# Nanobody substitutions against a Tsi6 family immunity protein

Our target was a Tsi6 family immunity protein from Thalassolituus.

Target sequence: MSDYNEKYDLLVSSAVAALEELKKFENQGSSYPWVESIKNQIEFIKTHAENRKNPVKELGNGKTFNYGIVSSRNLTSPDEEVLKDKLDDVTENLQNVWDD

Starting nanobody, numbered sequentially along the chain: QVQLVESGGGLVQAGGSLRLSCAASESISSFFAMGWFRQAPGPEREFVATIDWSTGDTYYRNSVKGRFTISRDNAKNTVYLQMNNMKPEDTAVYYCAAGLVLSDSPSTRPGYWGQGTQVTVSS

Structure prediction before any mutation:
């Protein structure tokens, strides 16, 4: 029971950290469509994890999270590594919830 | 737990073809992503190909585009990599990977890896 809630808490925490880092991209100019795409996916994950719902199952049939491709195609410079790391943390924690 | 079992590796002459298979131990829903990575001599695995399980959309490393084709068989929970016009630089251990997030980055942490299958292309 505590492991179950802990996994969702970690997922929420990593989602929050990723969203905080994404704000730096918004604050440096107009929001780009790829930034909004990543943001919307991470907010979806955060919201469902807060409610202890598996975000992958809530996404529904015929849909897949693709922020990994969006980020790899758009985060290409070394100074963007922090956001990449935060998104990778979300992915790891999302995977841990799936194993339940 | 999802387990991934690769098969189809081996020795092939340059210009030849091989087909790799990766079977998943559990039914994979439309929100799963599967793909292939490879490790040549050196420490890092590199992206080869990935497929969006839900849409069938495919993504390839540039150096294999036009020569390699990733495909799926939903009924068998299996992904394939058809490798044509093979070159010595394709020599590597090929790993099947699966995750809940589509990625073409080797730094991404997919949830599941296979054991790897050796592919050797002789000149």
């Amino acid at each position: 029971m505590s492991d179950y809630n802990e996994k969702y808490d970690l997922l929420v925490s990593s989602a929050v950290a990723a969203l905080e880092e994404l704000k730096k991209f918004e604050n440096q100019g107009s929001s780009y469509p790829w930034v909004e795409s990543i943001k919307n996916q991470i907010e979806f994950i955060k919201t469902h994890a807060e409610n202890r719902k598996n975000p992958v199952k809530e996404l529904g049939n015929g849909k897949t999270f693709n922020y990994g491709i969006v980020s790899s195609r758009n985060l290409t410079s070394p100074d963007e590594e922090v956001l990449k790391d935060k998104l990778d943390d979300v992915t790891e924690n999302l995977q841990n919830v799936w194993d339940d | 737990q999802v387990q991934l079992v690769e098969s189809g590796g081996g020795l092939v002459q340059a210009g030849g073809s091989l087909r790799l298979s990766c079977a998943a131990s559990e039914s994979i829903s439309s929100f799963f992503a599967m793909g292939w990575f490879r490790q040549a001599p050196g420490p890092e695995r590199e992206f080869v190909a990935t497929i969006d399980w839900s849409t069938g959309d495919t993504y390839y490393r540039n150096s294999v585009k036009g020569r390699f084709t990733i495909s799926r068989d939903n009924a068998k929970n299996t992904v394939y990599l058809q490798m044509n016009n093979m070159k010595p630089e394709d020599t590597a251990v090929y790993y099947c990977a699966a995750g809940l997030v589509l990625s073409d980055s080797p730094s991404t942490r997919p949830g599941y890896w296979g054991q790897g299958t050796q592919v050797t292309v002789s000149s």

Every structure and binding outcome here was predicted by computer, and none was measured.

## Trial 1

Grafting valine in place of Tyr59 and methionine in place of Val101 onto the starting nanobody greatly loosened its predicted grip. Tyr59, in CDR2, had rested on the target's Ile69, and Val101, in CDR3, against the target's Phe65, Tyr67 and Thr91. No reliable complex emerged, and we could not separate the two effects.

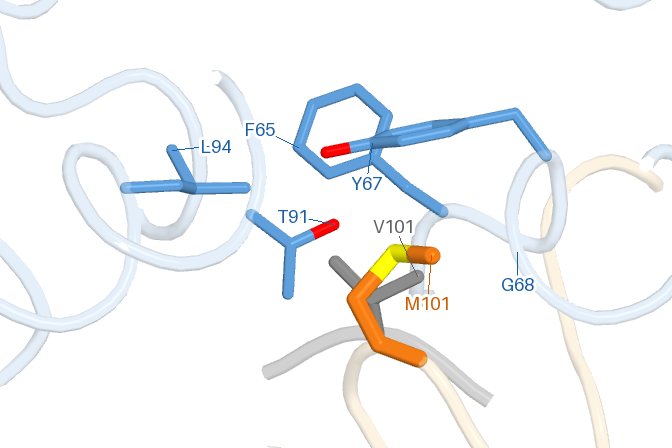
Methionine in place of Val101 near target Phe65, Tyr67 and Thr91, with the old side chain gray, the new orange and target residues blue. The close-ups each come from a single predicted structure, whose polar contacts are dashed; a bond that most other predictions lack is treated as absent in the text.

## Trial 2

Leucine in place of Phe31, in CDR1, was a probable impairment, and a large one. The ring had lain against the target's Val56 and Trp98. With leucine, the nanobody could not be placed confidently, so being hydrophobic was apparently not enough here.

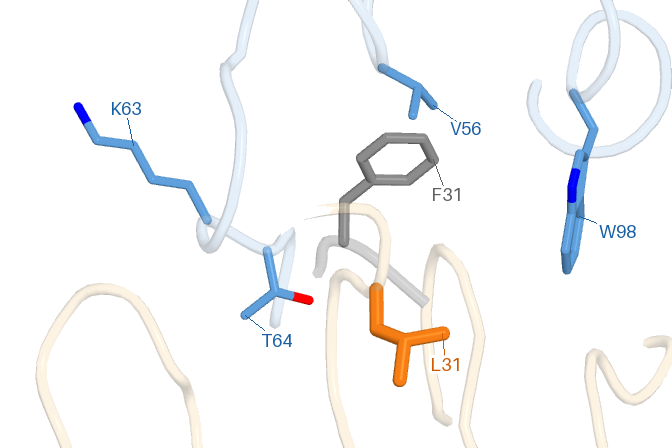
Leucine in place of Phe31, with target Val56 and Trp98.

## Trial 3

With asparagine in place of Phe31 and arginine in place of Ser105, predicted binding went up. Asn31 kept contact with the target's Val56, gave up Trp98, and hydrogen-bonded to the backbone of Gly60 and Lys63. In CDR3, Ser105 had only grazed the target's Ser72, whereas arginine lay along Lys84 and formed salt bridges with Glu81, Asp85 and Asp88.

The nanobody's Tyr112 lost its hydrogen bond to the target's Gln95. Either substitution, or both, could have supplied the gain, and the pair became part of the working design.

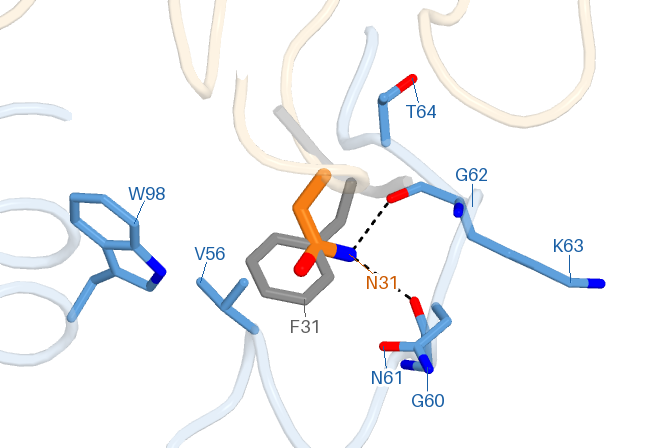
Asparagine in place of Phe31, with target Val56, Gly60, Lys63 and Trp98.

## Trial 4

When tryptophan went in place of Phe32 and lysine in place of Arg105, predicted recognition deteriorated sharply. Phe32 had touched the target's Trp98, and Arg105 its acidic cluster. No trustworthy arrangement remained. The larger ring may have crowded the site, or lysine may have lacked arginine's ability to bridge several carboxylates.

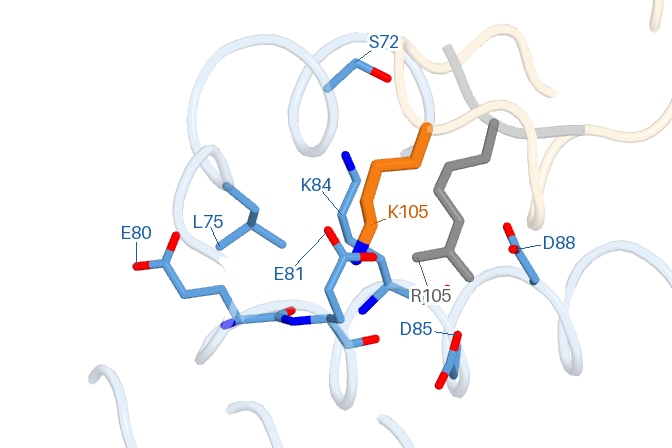
Lysine in place of Arg105, laid onto the earlier complex, with target Glu81, Asp85 and Asp88.

## Trial 5

Putting proline in place of Asn31 greatly weakened the modelled grip. Proline has no hydrogen-bond donor and restricts the backbone, and it held no lasting target contact. The nanobody shifted: its Phe32 left the target's Trp98 for Asn40 and Gln41, and its Leu100 lost the target's Val56.

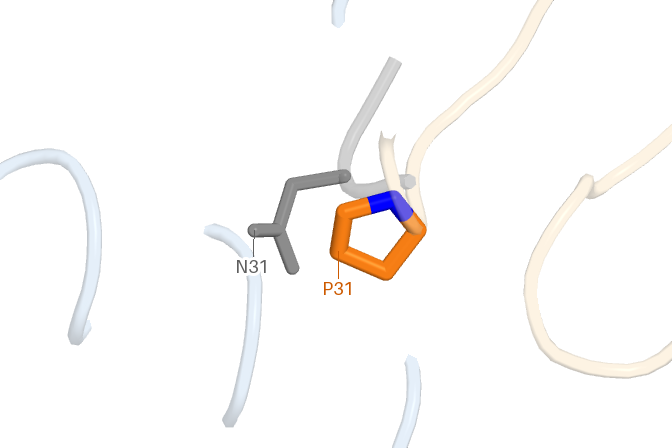
Proline in place of Asn31, with the old binder laid onto the new arrangement and no target residue close enough to draw.

## Trial 6

Histidine in place of Asp104, in CDR3, was a probable major impairment. Aspartate had hydrogen-bonded to the target's Ser72 through both backbone and side chain, and formed a salt bridge with Lys84. Histidine still touched both, but lost the backbone bond and the salt bridge, suggesting that contact alone was insufficient.

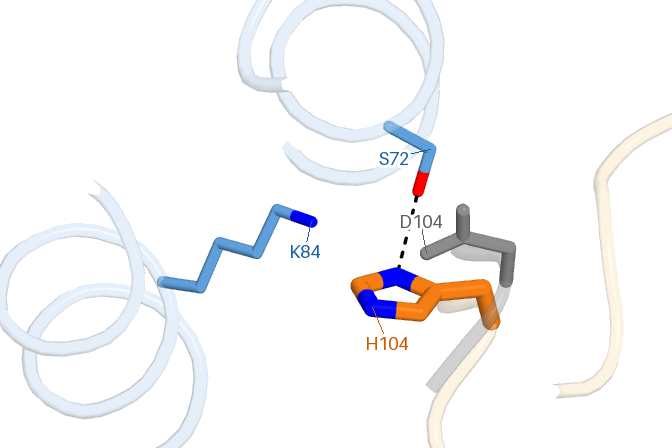
Histidine in place of Asp104, with target Ser72 and Lys84.

## Trial 7

With glycine in place of Asp104, predicted binding went far down. Only the backbone bond to the target's Ser72 survived, and the nanobody's Leu102 lost its packing against the target's Ile69. The aspartate side chain may therefore have steadied the neighbouring loop as well.

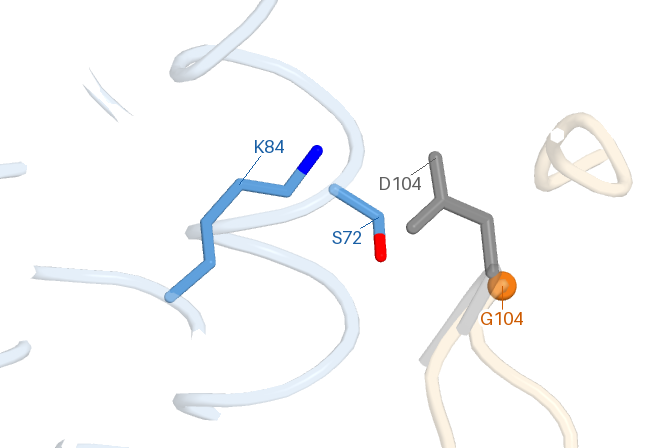
Glycine in place of Asp104, with target Ser72 and Lys84.

## Trial 8

When histidine went in place of Asp52, in CDR2, predicted recognition deteriorated. The ring still touched the target's Thr64 but lost aspartate's hydrogen bond to it. Nearby, the nanobody's Asn31 lost its bonds to the target backbone, and Ser54 left the target's Gly62, perhaps because of the added bulk. A new bond from nanobody Arg109 to target Gln95 did not compensate.

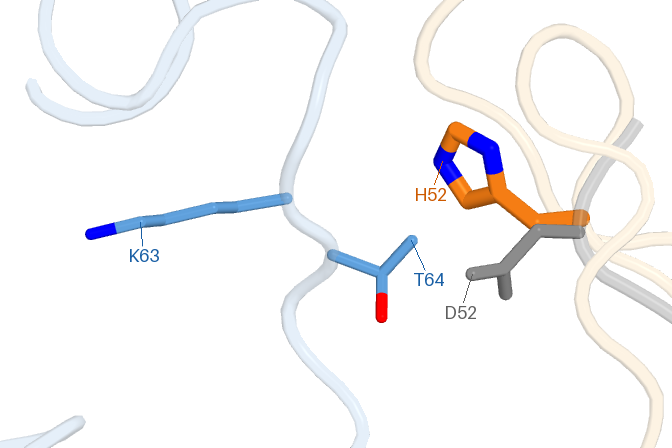
Histidine in place of Asp52, with target Lys63 and Thr64.

## Trial 9

Grafting glutamate in place of Asp104 greatly loosened the predicted grip. The charge was preserved, but its salt bridge moved from the target's Lys84 to Arg73, and the side-chain hydrogen bond to Ser72 disappeared. Nanobody Leu102 again lost target Ile69. One extra methylene probably put the carboxylate beyond the right reach for that bond.

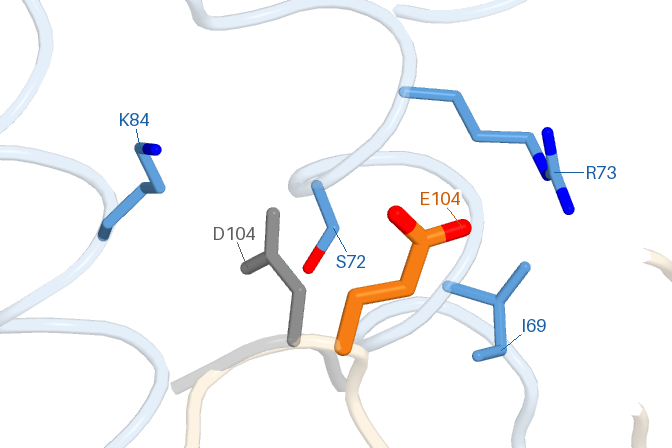
Glutamate in place of Asp104, with target Ser72, Arg73 and Lys84.

## Trial 10

Arginine in place of Asp104 was a probable severe impairment. No dependable complex replaced aspartate's bonds to the target's Ser72 and Lys84. A long positive side chain presumably suited neither that short hydrogen bond nor the basic neighbours, Arg73 and Lys84.

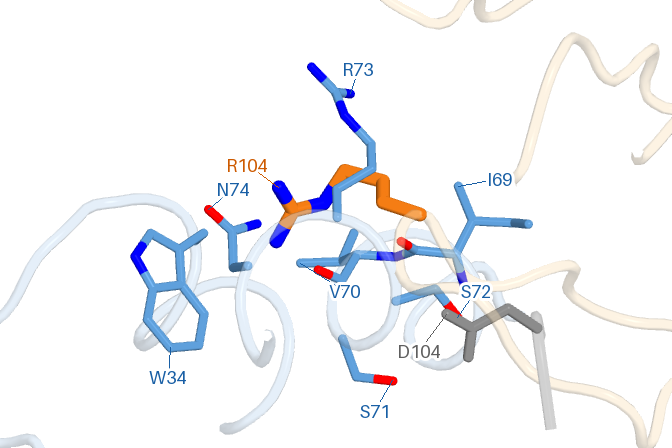
Arginine in place of Asp104, laid onto the earlier complex, with target Ile69, Ser72 and Arg73.

## Trial 11

With tryptophan in place of Pro110, in CDR3, predicted binding went far up. Proline had touched the target's Gln95, yet tryptophan made no persistent target contact, so its own contacts did not explain the gain.

Instead, the nanobody's Ser107 and Thr108 gained hydrogen bonds to the target's Asp88, and Arg105 settled against the target's Ser72. Removing proline's constraint, or adding the large ring, may have reshaped the loop. Trp110 joined the working design.

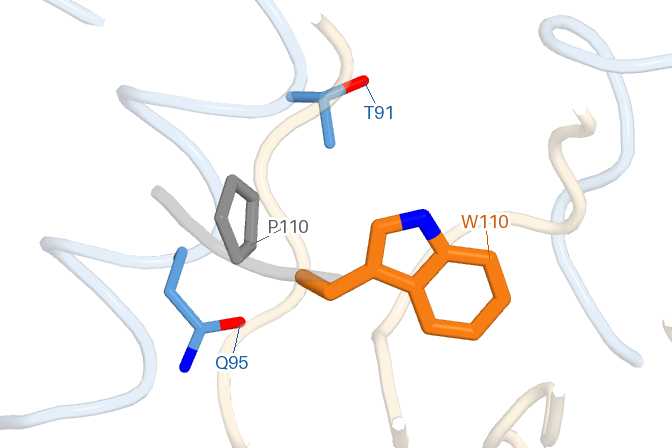
Tryptophan in place of Pro110, with target Thr91 and Gln95.

## Trial 12

When lysine went in place of Thr108, predicted recognition deteriorated. Threonine had bonded to the target's Asp88 and touched Thr91, whereas lysine formed a salt bridge with Glu92. The nanobody's Arg109 switched from Glu92 to Asp88, and Ser107 lost its bond there. The added charge seemed to reshuffle partners at the expense of short hydrogen bonds.

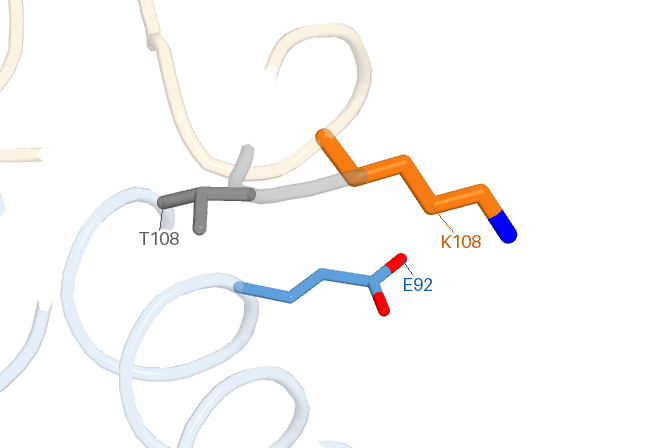
Lysine in place of Thr108, with the old binder laid onto the new arrangement and target Glu92 drawn.

## Trial 13

Putting methionine in place of Arg105 greatly weakened the modelled grip. Methionine is long but uncharged, and the salt bridges to the target's Glu81, Asp85 and Asp88 vanished. The nanobody docked differently, with Met105 bonding through its backbone to the target's Ser37 and Asn66. Arginine had apparently helped anchor the original orientation.

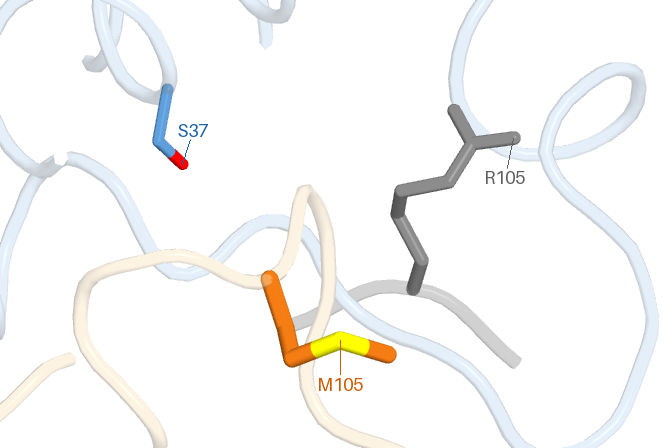
Methionine in place of Arg105, with the old binder laid onto the new arrangement and target Ser37 drawn.

## Trial 14

Threonine in place of both Asn31 and Arg109 was a probable impairment. Thr31 merely brushed the target loop to which asparagine had bonded. Arg109 had formed salt bridges with the target's Glu92 and Asp99 and a hydrogen bond with Asn96, while Thr109 only leaned on Asp88 and Thr91, which the nanobody's Thr108 gave up. Either loss could have mattered.

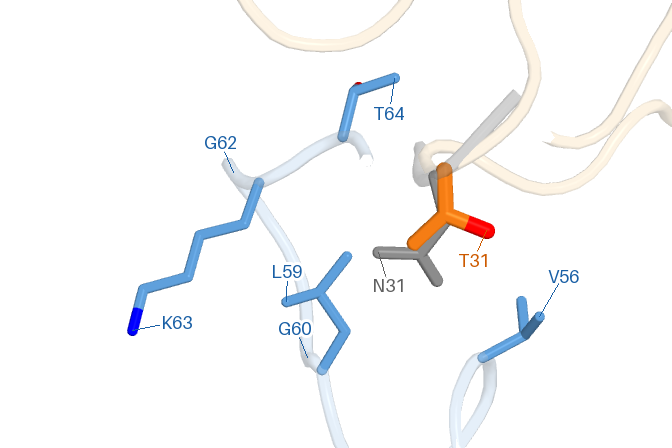
Threonine in place of Asn31, with target Val56, Gly60, Lys63 and Thr64.

## Trial 15

With alanine in place of Ser54 and leucine in place of Tyr59, predicted binding fell steeply. Ala54 still touched the target's Gly62, while Leu59 kept the target's Ile69 but lost Arg73. Farther away, the nanobody's Ser107 and Thr108 lost their bonds to target Asp88. The missing ring was a plausible cause, but was not tested alone.

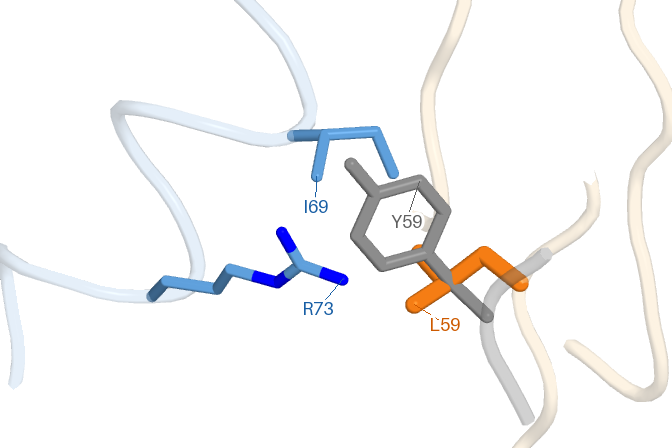
Leucine in place of Tyr59, with target Ile69 and Arg73.

## Trial 16

When tryptophan went in place of Val101, predicted recognition deteriorated badly. Valine had nestled among the target's Phe65, Tyr67 and Thr91, and no convincing complex formed with the indole. The site probably had little spare room, which would also fit the earlier result involving methionine.

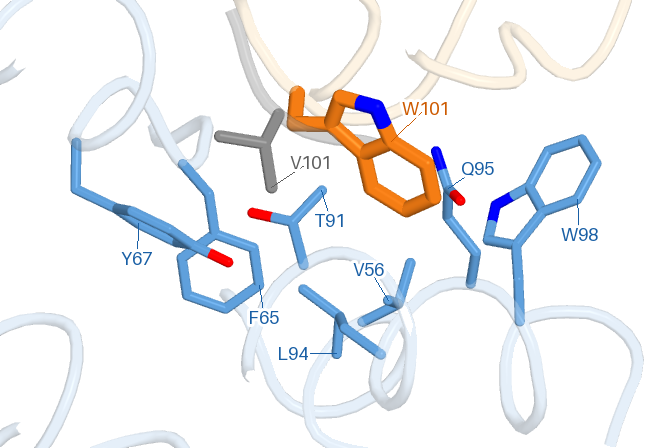
Tryptophan in place of Val101, with target Phe65, Tyr67 and Thr91.

## Trial 17

Grafting asparagine in place of Arg105 loosened the predicted grip. Short and neutral, it kept no stable hold on the target's Glu81, Asp85 or Asp88, and the nanobody's Ser107 also lost its bond to Asp88. As with methionine, the acidic cluster seemed to need a positive charge that could reach it.

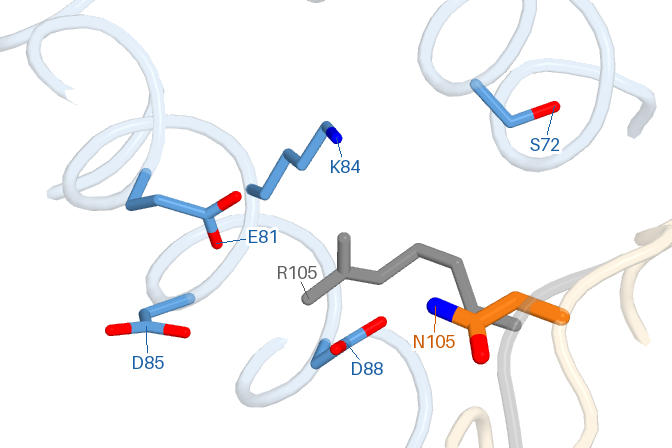
Asparagine in place of Arg105, with target Glu81, Asp85 and Asp88.

## What the predictions favor

The best design came from trial 11 and carried Asn31, Arg105 and Trp110. Its interface was modelled confidently, and its predicted binding was far better than that of the starting nanobody.

Final sequence: QVQLVESGGGLVQAGGSLRLSCAASESISSNFAMGWFRQAPGPEREFVATIDWSTGDTYYRNSVKGRFTISRDNAKNTVYLQMNNMKPEDTAVYYCAAGLVLSDRPSTRWGYWGQGTQVTVSS

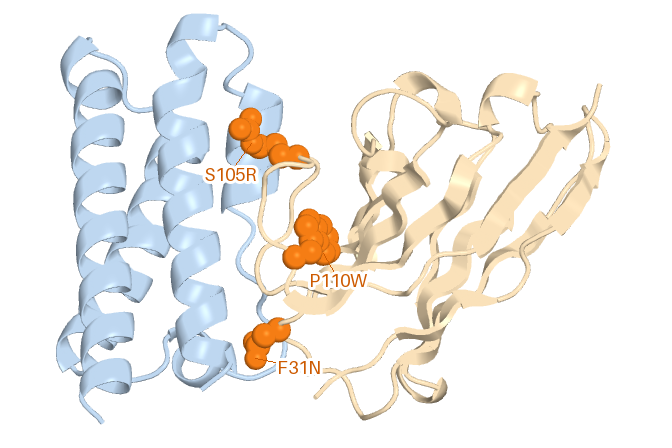
The final complex, with the target pale blue, the nanobody pale orange and the side chains that differ from the start as orange spheres.

CDR3 carried most of the modelled interface. At its hydrophobic centre, Leu100 met the target's Val56, Leu94 and Trp98, and Leu102 hydrogen-bonded backbone to backbone with the target's Phe65 and Ile69, though neither leucine was varied. Between them, the predictions favored compact valine at 101.

Further along, they favored a short acid at 104 for the target's Ser72 and basic neighbours, and arginine at 105 for its acidic cluster. Small hydroxyl side chains at 107 and 108 suited target Asp88, apparently helped by tryptophan at 110.

At the target's Gly60 to Thr64 loop, the predictions favored short hydrogen-bonding side chains, Asn31 and Asp52. Phe32, Tyr59 and Arg109 also seemed worth keeping, although each was changed only alongside another residue.

The predictions argued against extra bulk at 52 or 101, leucine or proline at 31, lysine at 108, a neutral residue at 105, and every replacement tried for Asp104, even glutamate.